Sequence changes in a minibinder directed at the antitoxin Xre

The target was the antitoxin Xre from Photorhabdus laumondii subsp. laumondii. Its binding site combined a hydrophobic helical surface, an arginine-bearing loop and residues from both ends of the chain. All structures and effects on binding described here came from computation, and none was measured.

Target sequence: MRVFTPSHKVQSNPLWRTVGFPSSSGPHLNAILNEGLPVTIVDKIQNWSTFGKGDILRIAGIQIRSYSRRCSGKGKFTADESQRIARFVRVMDHAVDLFNGDKDKAAQWMKRPIRGLGYVTPESMLDTESGALDVMNLIGRIEHGIVS

Starting 94-residue minibinder: SNKYSEKAENFAAKILTILLMREYRRRAGRPLTPQEERQQKRRAKQVAEDLLGVDVEGDDFGEDDFGFDFDELDNVDVLDPDVFFELGEQQANQ

The predicted pose of the binder on its target:
Amino acid sequence: MRVFTPSHKVQSNPLWRTVGFPSSSGPHLNAILNEGLPVTIVDKIQNWSTFGKGDILRIAGIQIRSYSRRCSGKGKFTADESQRIARFVRVMDHAVDLFNGDKDKAAQWMKRPIRGLGYVTPESMLDTESGALDVMNLIGRIEHGIVS
Amino acid sequence: SNKYSEKAENFAAKILTILLMREYRRRAGRPLTPQEERQQKRRAKQVAEDLLGVDVEGDDFGEDDFGFDFDELDNVDVLDPDVFFELGEQQANQ
Repeated sequence: MRVFTPSHKVQSNPLWRTVGFPSSSGPHLNAILNEGLPVTIVDKIQNWSTFGKGDILRIAGIQIRSYSRRCSGKGKFTADESQRIARFVRVMDHAVDLFNGDKDKAAQWMKRPIRGLGYVTPESMLDTESGALDVMNLIGRIEHGIVS
Repeated sequence: SNKYSEKAENFAAKILTILLMREYRRRAGRPLTPQEERQQKRRAKQVAEDLLGVDVEGDDFGEDDFGFDFDELDNVDVLDPDVFFELGEQQANQ
């Protein structure tokens, strides 16, 4: 018997690229986030995933009234809101990578209470940078236990 | 609403744990010592619980506790939780 895994791993950061973030990190990404992400990024995330707009805004800590007001004026998110959106996108890409590119399985996993996180959902951890790091570290431990 | 019972979910994590142990033994290329068996089973159990989002009590389960042939599961995608939940439901209905 053997545990089957695909012969190669998805390394494309599919949500990151879908929303239009640069492939390189550092000053370019920082400038984009400080300028503020366009509010249409929420539509791109919704269209790519099974998350509704309300879930995306809640996870990024963005109030629905503020979002609605900015949509009317072609507004941008603040730098803080933009950093939280980028954090969510980064964690989602790690979760999708865990499930070998299957975004539906990743989204379902993000909504399930996990023993390794103290019986909270991964998505609930994303309201802090520390929580997001804990989720990414858990994903790494699971991957290591499957492939190594 | 919940698609699978708590009993089925617990069996699903045990089934995945057993498949991971089969792979760990295969990769070792030699029999594991009793200490290595316990250590690797604890590791496999933790991975299965965290991947499936369920909890499993105890370490006193093995292939003989289930009504199916684990050799027939050799090509199962361990990253597809629904496969394990369905197997767990089959076991729970016995």

In the starting model, the binder's second helix placed Leu51 against target Leu98, Phe99 and Ile142, and Asp50 against target Ile114, Leu138 and Ile142. Its first helix met target Gly145 to Val147, while Pro81, in its third helix, rested on target Phe99 and Lys105.

1. The first candidate combined Gln46Phe and Asp77Asn and was predicted to improve binding over the starting design. In the second helix, Gln46 had made no lasting contact, whereas Phe46 lay against target Arg115, a residue with which binder Asp50 also gained a salt bridge. Loop position 77 engaged the target steadily in neither form. Aromatic rings stack well on arginine, which offered a plausible explanation, but the mutations were not separated. Both entered the running best.

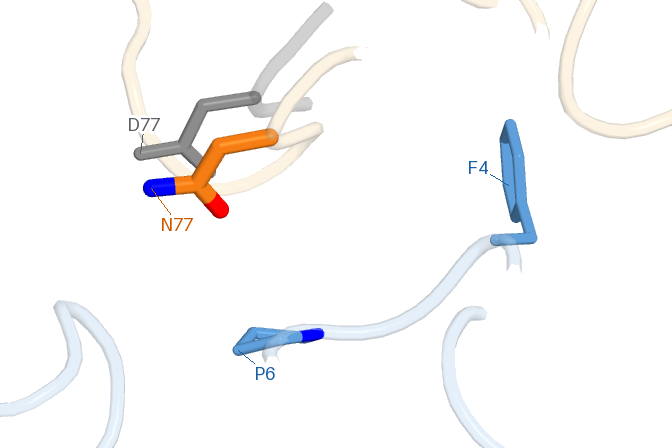
Binder mutation Asp77Asn, with the old side chain in gray, the new one in orange, and target Phe4 and Pro6 in blue. Only one of the repeated predictions is pictured each time, with dashes for its possible hydrogen bonds; the description keeps to bonds found in a majority of the models.

2. Asp80Trp produced a predicted loss and was discarded. The loop aspartate had rested against target Lys105 and formed a salt bridge with it, whereas tryptophan lay on target Asn100 and Asp102. The binder shifted, and its Arg27 lost hydrogen bonds to the target's C-terminal backbone. Both the missing charge and the added bulk may have contributed.

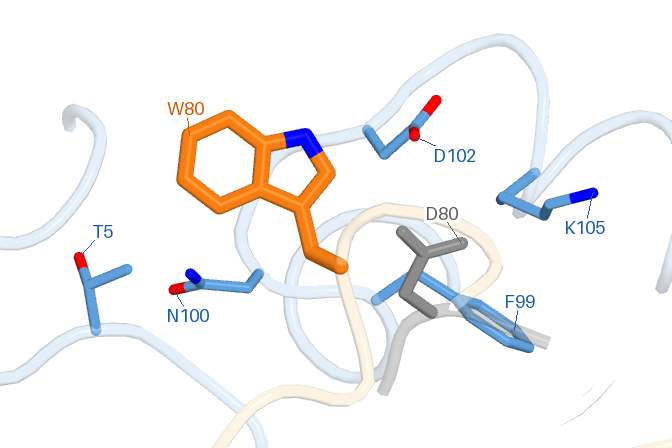
Binder mutation Asp80Trp with target Phe99, Asn100, Asp102 and Lys105.

3. Phe46Trp left predicted binding about the same, so phenylalanine stayed. Either ring lay against target Arg115, suggesting that the larger one added little at this second-helix position. Elsewhere, binder Leu20 exchanged contact with target Ile146 for contact with Val3.

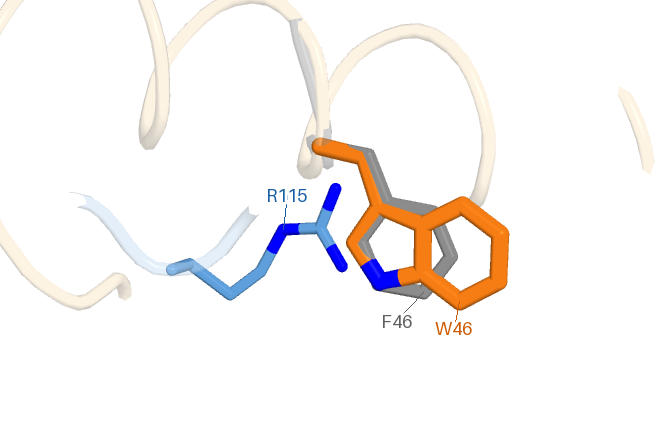
Binder mutation Phe46Trp with target Arg115.

4. Together, Leu20Ser and Asp55Met were predicted to impair binding, and neither was kept. Leu20, in the first helix, had covered target Phe4 and Ile146, but the small, polar serine only grazed target Met1. At loop position 55, methionine stayed against target Tyr119 without the aspartate's hydrogen bond. The cost could have come from reduced hydrophobic contact, the lost bond or both.

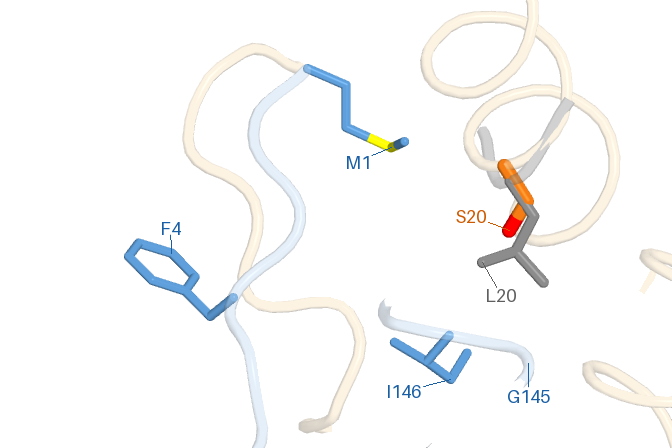
Binder mutation Leu20Ser with target Met1, Phe4, Gly145 and Ile146.

5. The Arg26Phe candidate showed no appreciable predicted change and was not adopted. Contact from this first-helix position moved from target Met1 to Arg2. Chain ends are often flexible, which may explain why such different side chains were accommodated beside the target's N-terminus.

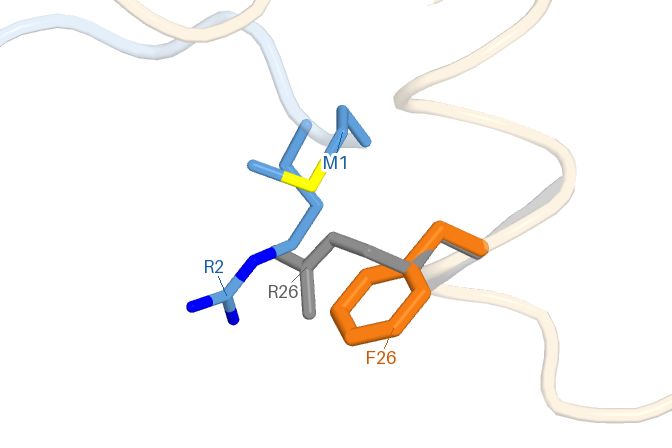
Binder mutation Arg26Phe with target Met1 and Arg2.

6. Pairing Leu19Met with Leu51Trp gave a large predicted loss, and the running best stood. The candidate could not be placed reliably on the target, leaving its new contacts unknown. Previously, first-helix Leu19 had only brushed target Phe4, whereas second-helix Leu51 had nestled among target Leu98, Phe99 and Ile142. Crowding of that hydrophobic patch by tryptophan seemed the likelier cause, although neither mutation was examined alone.

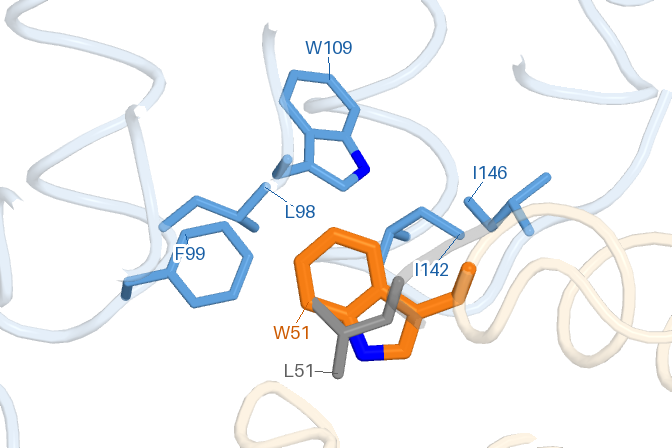
Binder mutation Leu51Trp with target Leu98, Phe99, Trp109, Ile142 and Ile146.

7. Glu9Leu and Arg27Tyr, both in the first helix, were jointly predicted to impair binding and were set aside. Leucine could not reproduce the salt bridge from Glu9 to target Arg112. Arg27 had donated hydrogen bonds to the backbone of target Ile146, Val147 and Ser148, while tyrosine merely leaned on Ser148. Each mutation thus removed polar interactions, and their shares of the loss remained unresolved.

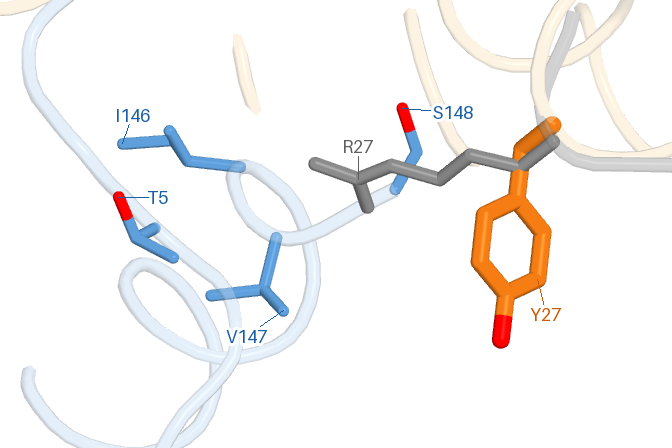
Binder mutation Arg27Tyr with target Ile146, Val147 and Ser148.

8. The candidate carrying Glu23Arg and Asp82Asn registered a predicted loss and was dropped. In the first helix, Glu23 had lain against target Phe4, but arginine made only glancing contact with target Ile146. In the third helix, neutral Asn82 gave up the aspartate's salt bridge to target Lys105, and the binder as a whole shifted. Removing negative charge near this lysine was a possible cause, though not an isolated one.

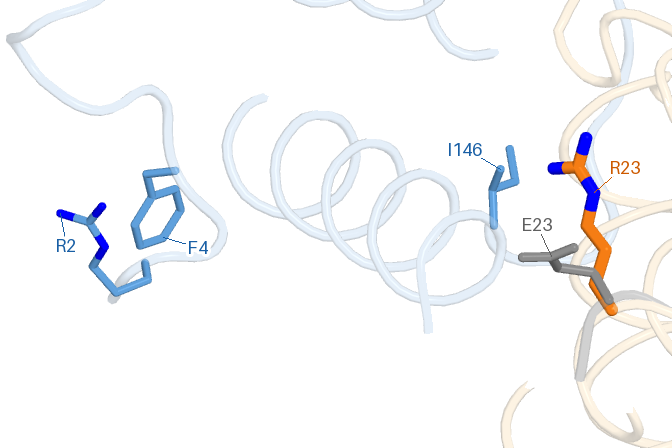
Binder mutation Glu23Arg with target Arg2, Phe4 and Ile146.

9. For Glu23Leu with Arg43Gln, the prediction was a probable loss, and neither was retained. Leu23 relinquished the glutamate's contact with target Phe4 and scarcely reached Ile146. Second-helix Arg43 had only skimmed target His144, Gly145 and Ser148, and glutamine skimmed Gly145 alone. Binder Leu20 also came away from target Ile146, but other contacts formed, leaving no clear explanation.

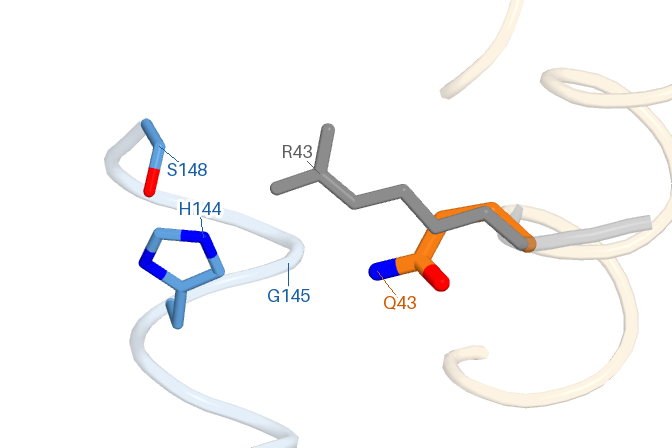
Binder mutation Arg43Gln with target His144, Gly145 and Ser148.

10. Pro81Ala was predicted to impair binding, so proline remained. In the third helix, its ring had touched both target Phe99 and Lys105, whereas alanine reached only the lysine. Proline fits well against aromatic side chains and also restricts the backbone, and the loss of either property could have mattered.

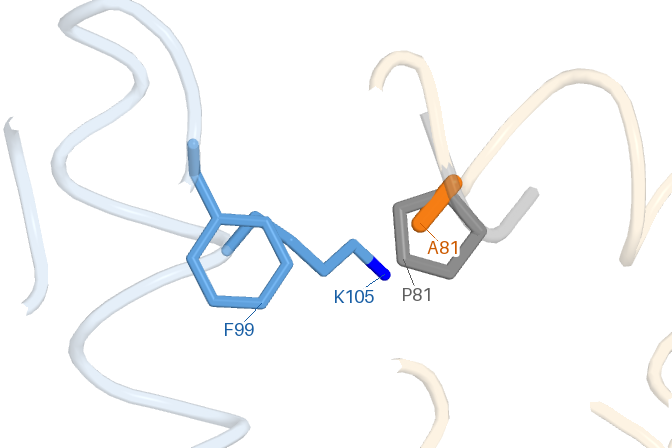
Binder mutation Pro81Ala with target Phe99 and Lys105.

11. Leu79Gln yielded a slight predicted gain and joined the running best. The loop leucine had rested on target Pro6. Glutamine instead lay against target Asn100 and hydrogen-bonded to the backbone of Leu98. Its amide appeared to suit this polar rim of the hydrophobic patch, although the benefit could equally have come from the new location of the contact.

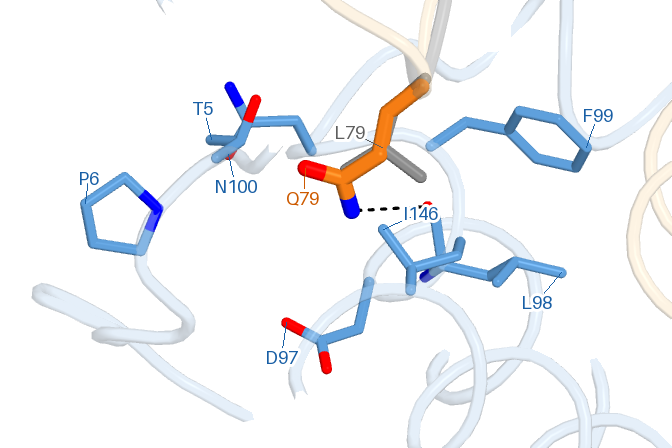
Binder mutation Leu79Gln with target Pro6, Leu98, Phe99 and Asn100.

12. Combining Arg43Gln with Gln79Val made little difference to predicted binding, and the running best was unchanged. Position 43 stayed at the margin of the interface. Val79 lacked the glutamine's hydrogen bond to target Leu98 but sat against Phe99 and Asn100, while binder Val47 gained contact with target Ile142. Nonpolar contact may have compensated, suggesting that the bond was dispensable in this combination.

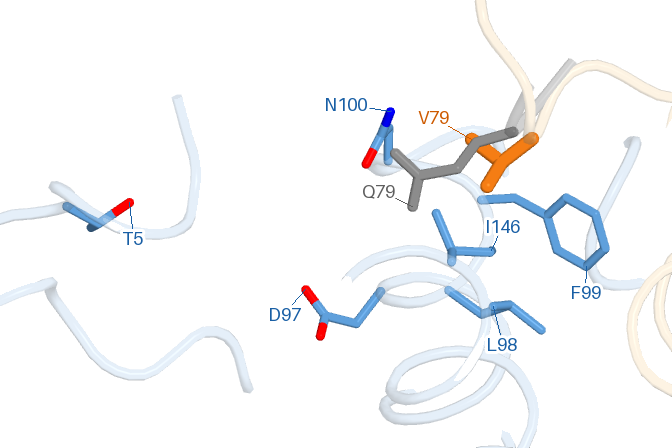
Binder mutation Gln79Val with target Leu98, Phe99 and Asn100.

13. Asn77Thr was essentially neutral for predicted binding and was not carried forward. In the running best, this loop asparagine now formed a hydrogen bond with target Thr5, which the replacement hardly touched. Either that bond contributed little, or a new salt bridge between binder Glu23 and target Arg2 may have offset its removal.

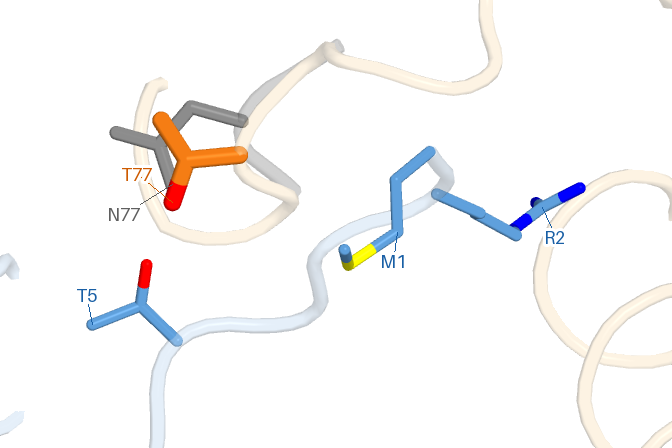
Binder mutation Asn77Thr with target Met1, Arg2 and Thr5.

14. With Glu23Val, predicted binding stayed about level, and glutamate was kept. Valine lost the contact with target Phe4 and found no stable replacement. This implied that the first-helix glutamate was not essential, although it did not establish that arginine or leucine had been harmless in the earlier pairs.

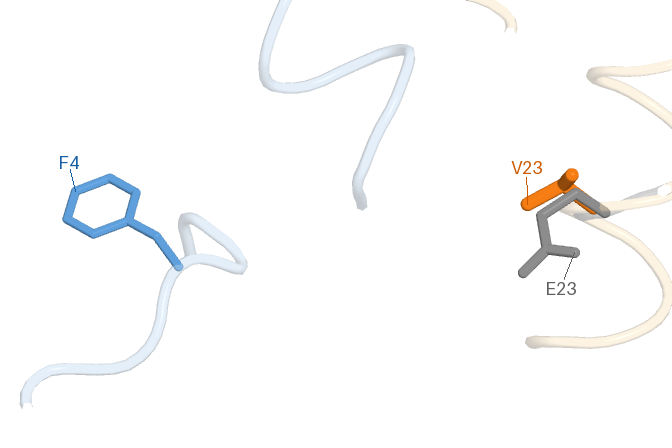
Binder mutation Glu23Val with target Phe4.

15. Asp50Asn was predicted to improve binding slightly and became part of the running best. Similar in shape to aspartate, the second-helix asparagine preserved the fit against target Ile114, Leu138 and Ile142, the hydrogen bond to the backbone of Gly116, and the bond between its own backbone and Trp109. The salt bridge to target Arg115 disappeared, and binder Phe46 moved from that arginine to target Leu138 and Arg141. A neutral amide may have been easier to bury among hydrophobic residues than a charged carboxylate.

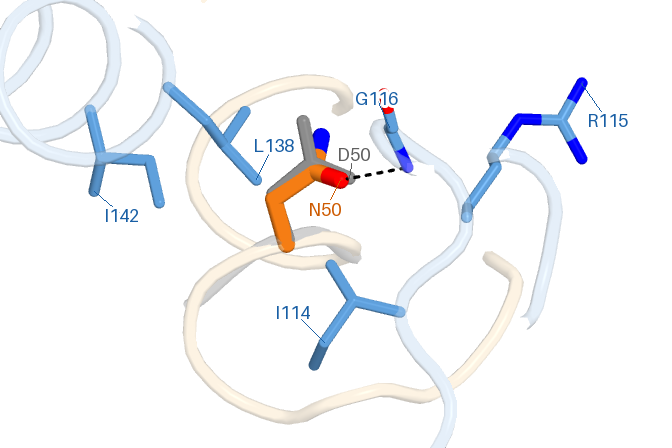
Binder mutation Asp50Asn with target Ile114, Arg115, Gly116, Leu138 and Ile142.

The best design overall was candidate 15, which carried Gln46Phe, Asp50Asn, Asp77Asn and Leu79Gln. It showed a large predicted gain over the starting design, and its interface was modelled with confidence.

Final sequence: SNKYSEKAENFAAKILTILLMREYRRRAGRPLTPQEERQQKRRAKFVAENLLGVDVEGDDFGEDDFGFDFDELDNVNVQDPDVFFELGEQQANQ

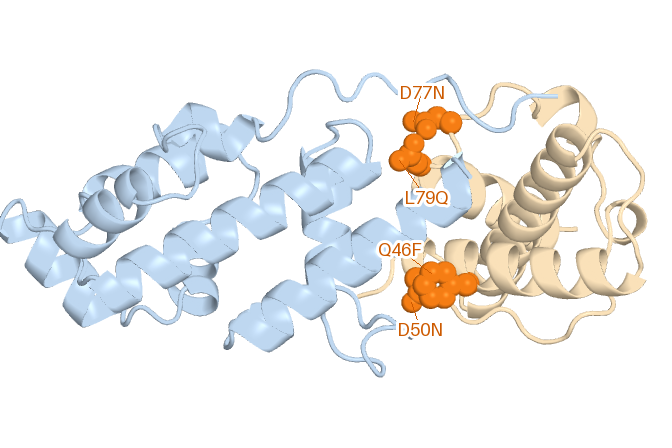
The whole final complex, with the target in pale blue, the binder in pale orange and the side chains that differ from the start as orange spheres.

Taken together, the predictions favored an interface centred on the binder's second helix. Leucine at position 51 occupied the patch formed by target Leu98, Phe99 and Ile142, and a neutral, hydrogen-bonding asparagine was slightly preferred to aspartate at position 50. Position 46 accepted phenylalanine or tryptophan about equally, although the benefit of an aromatic ring was never separated from that of Asp77Asn. Further along the binder, the predictions favored proline at 81 and a side chain at 79 that reached target Asn100, as glutamine did.

Around this centre, the favored designs matched the target's basic residues with acidic ones: binder Glu9 with Arg112, Glu49 and Asp55 with Arg115, and Asp80 and Asp82 with Lys105. They also kept binder Arg27 against the target's C-terminal backbone, whereas positions 23, 26 and 77 each tolerated a single mutation. The predictions argued directly against tryptophan at 80 and alanine at 81. On the less specific evidence of paired mutations, they also discouraged a small polar residue at 20, removal of the polar contacts at 9, 27, 55 and 82, and above all a bulky ring at 51.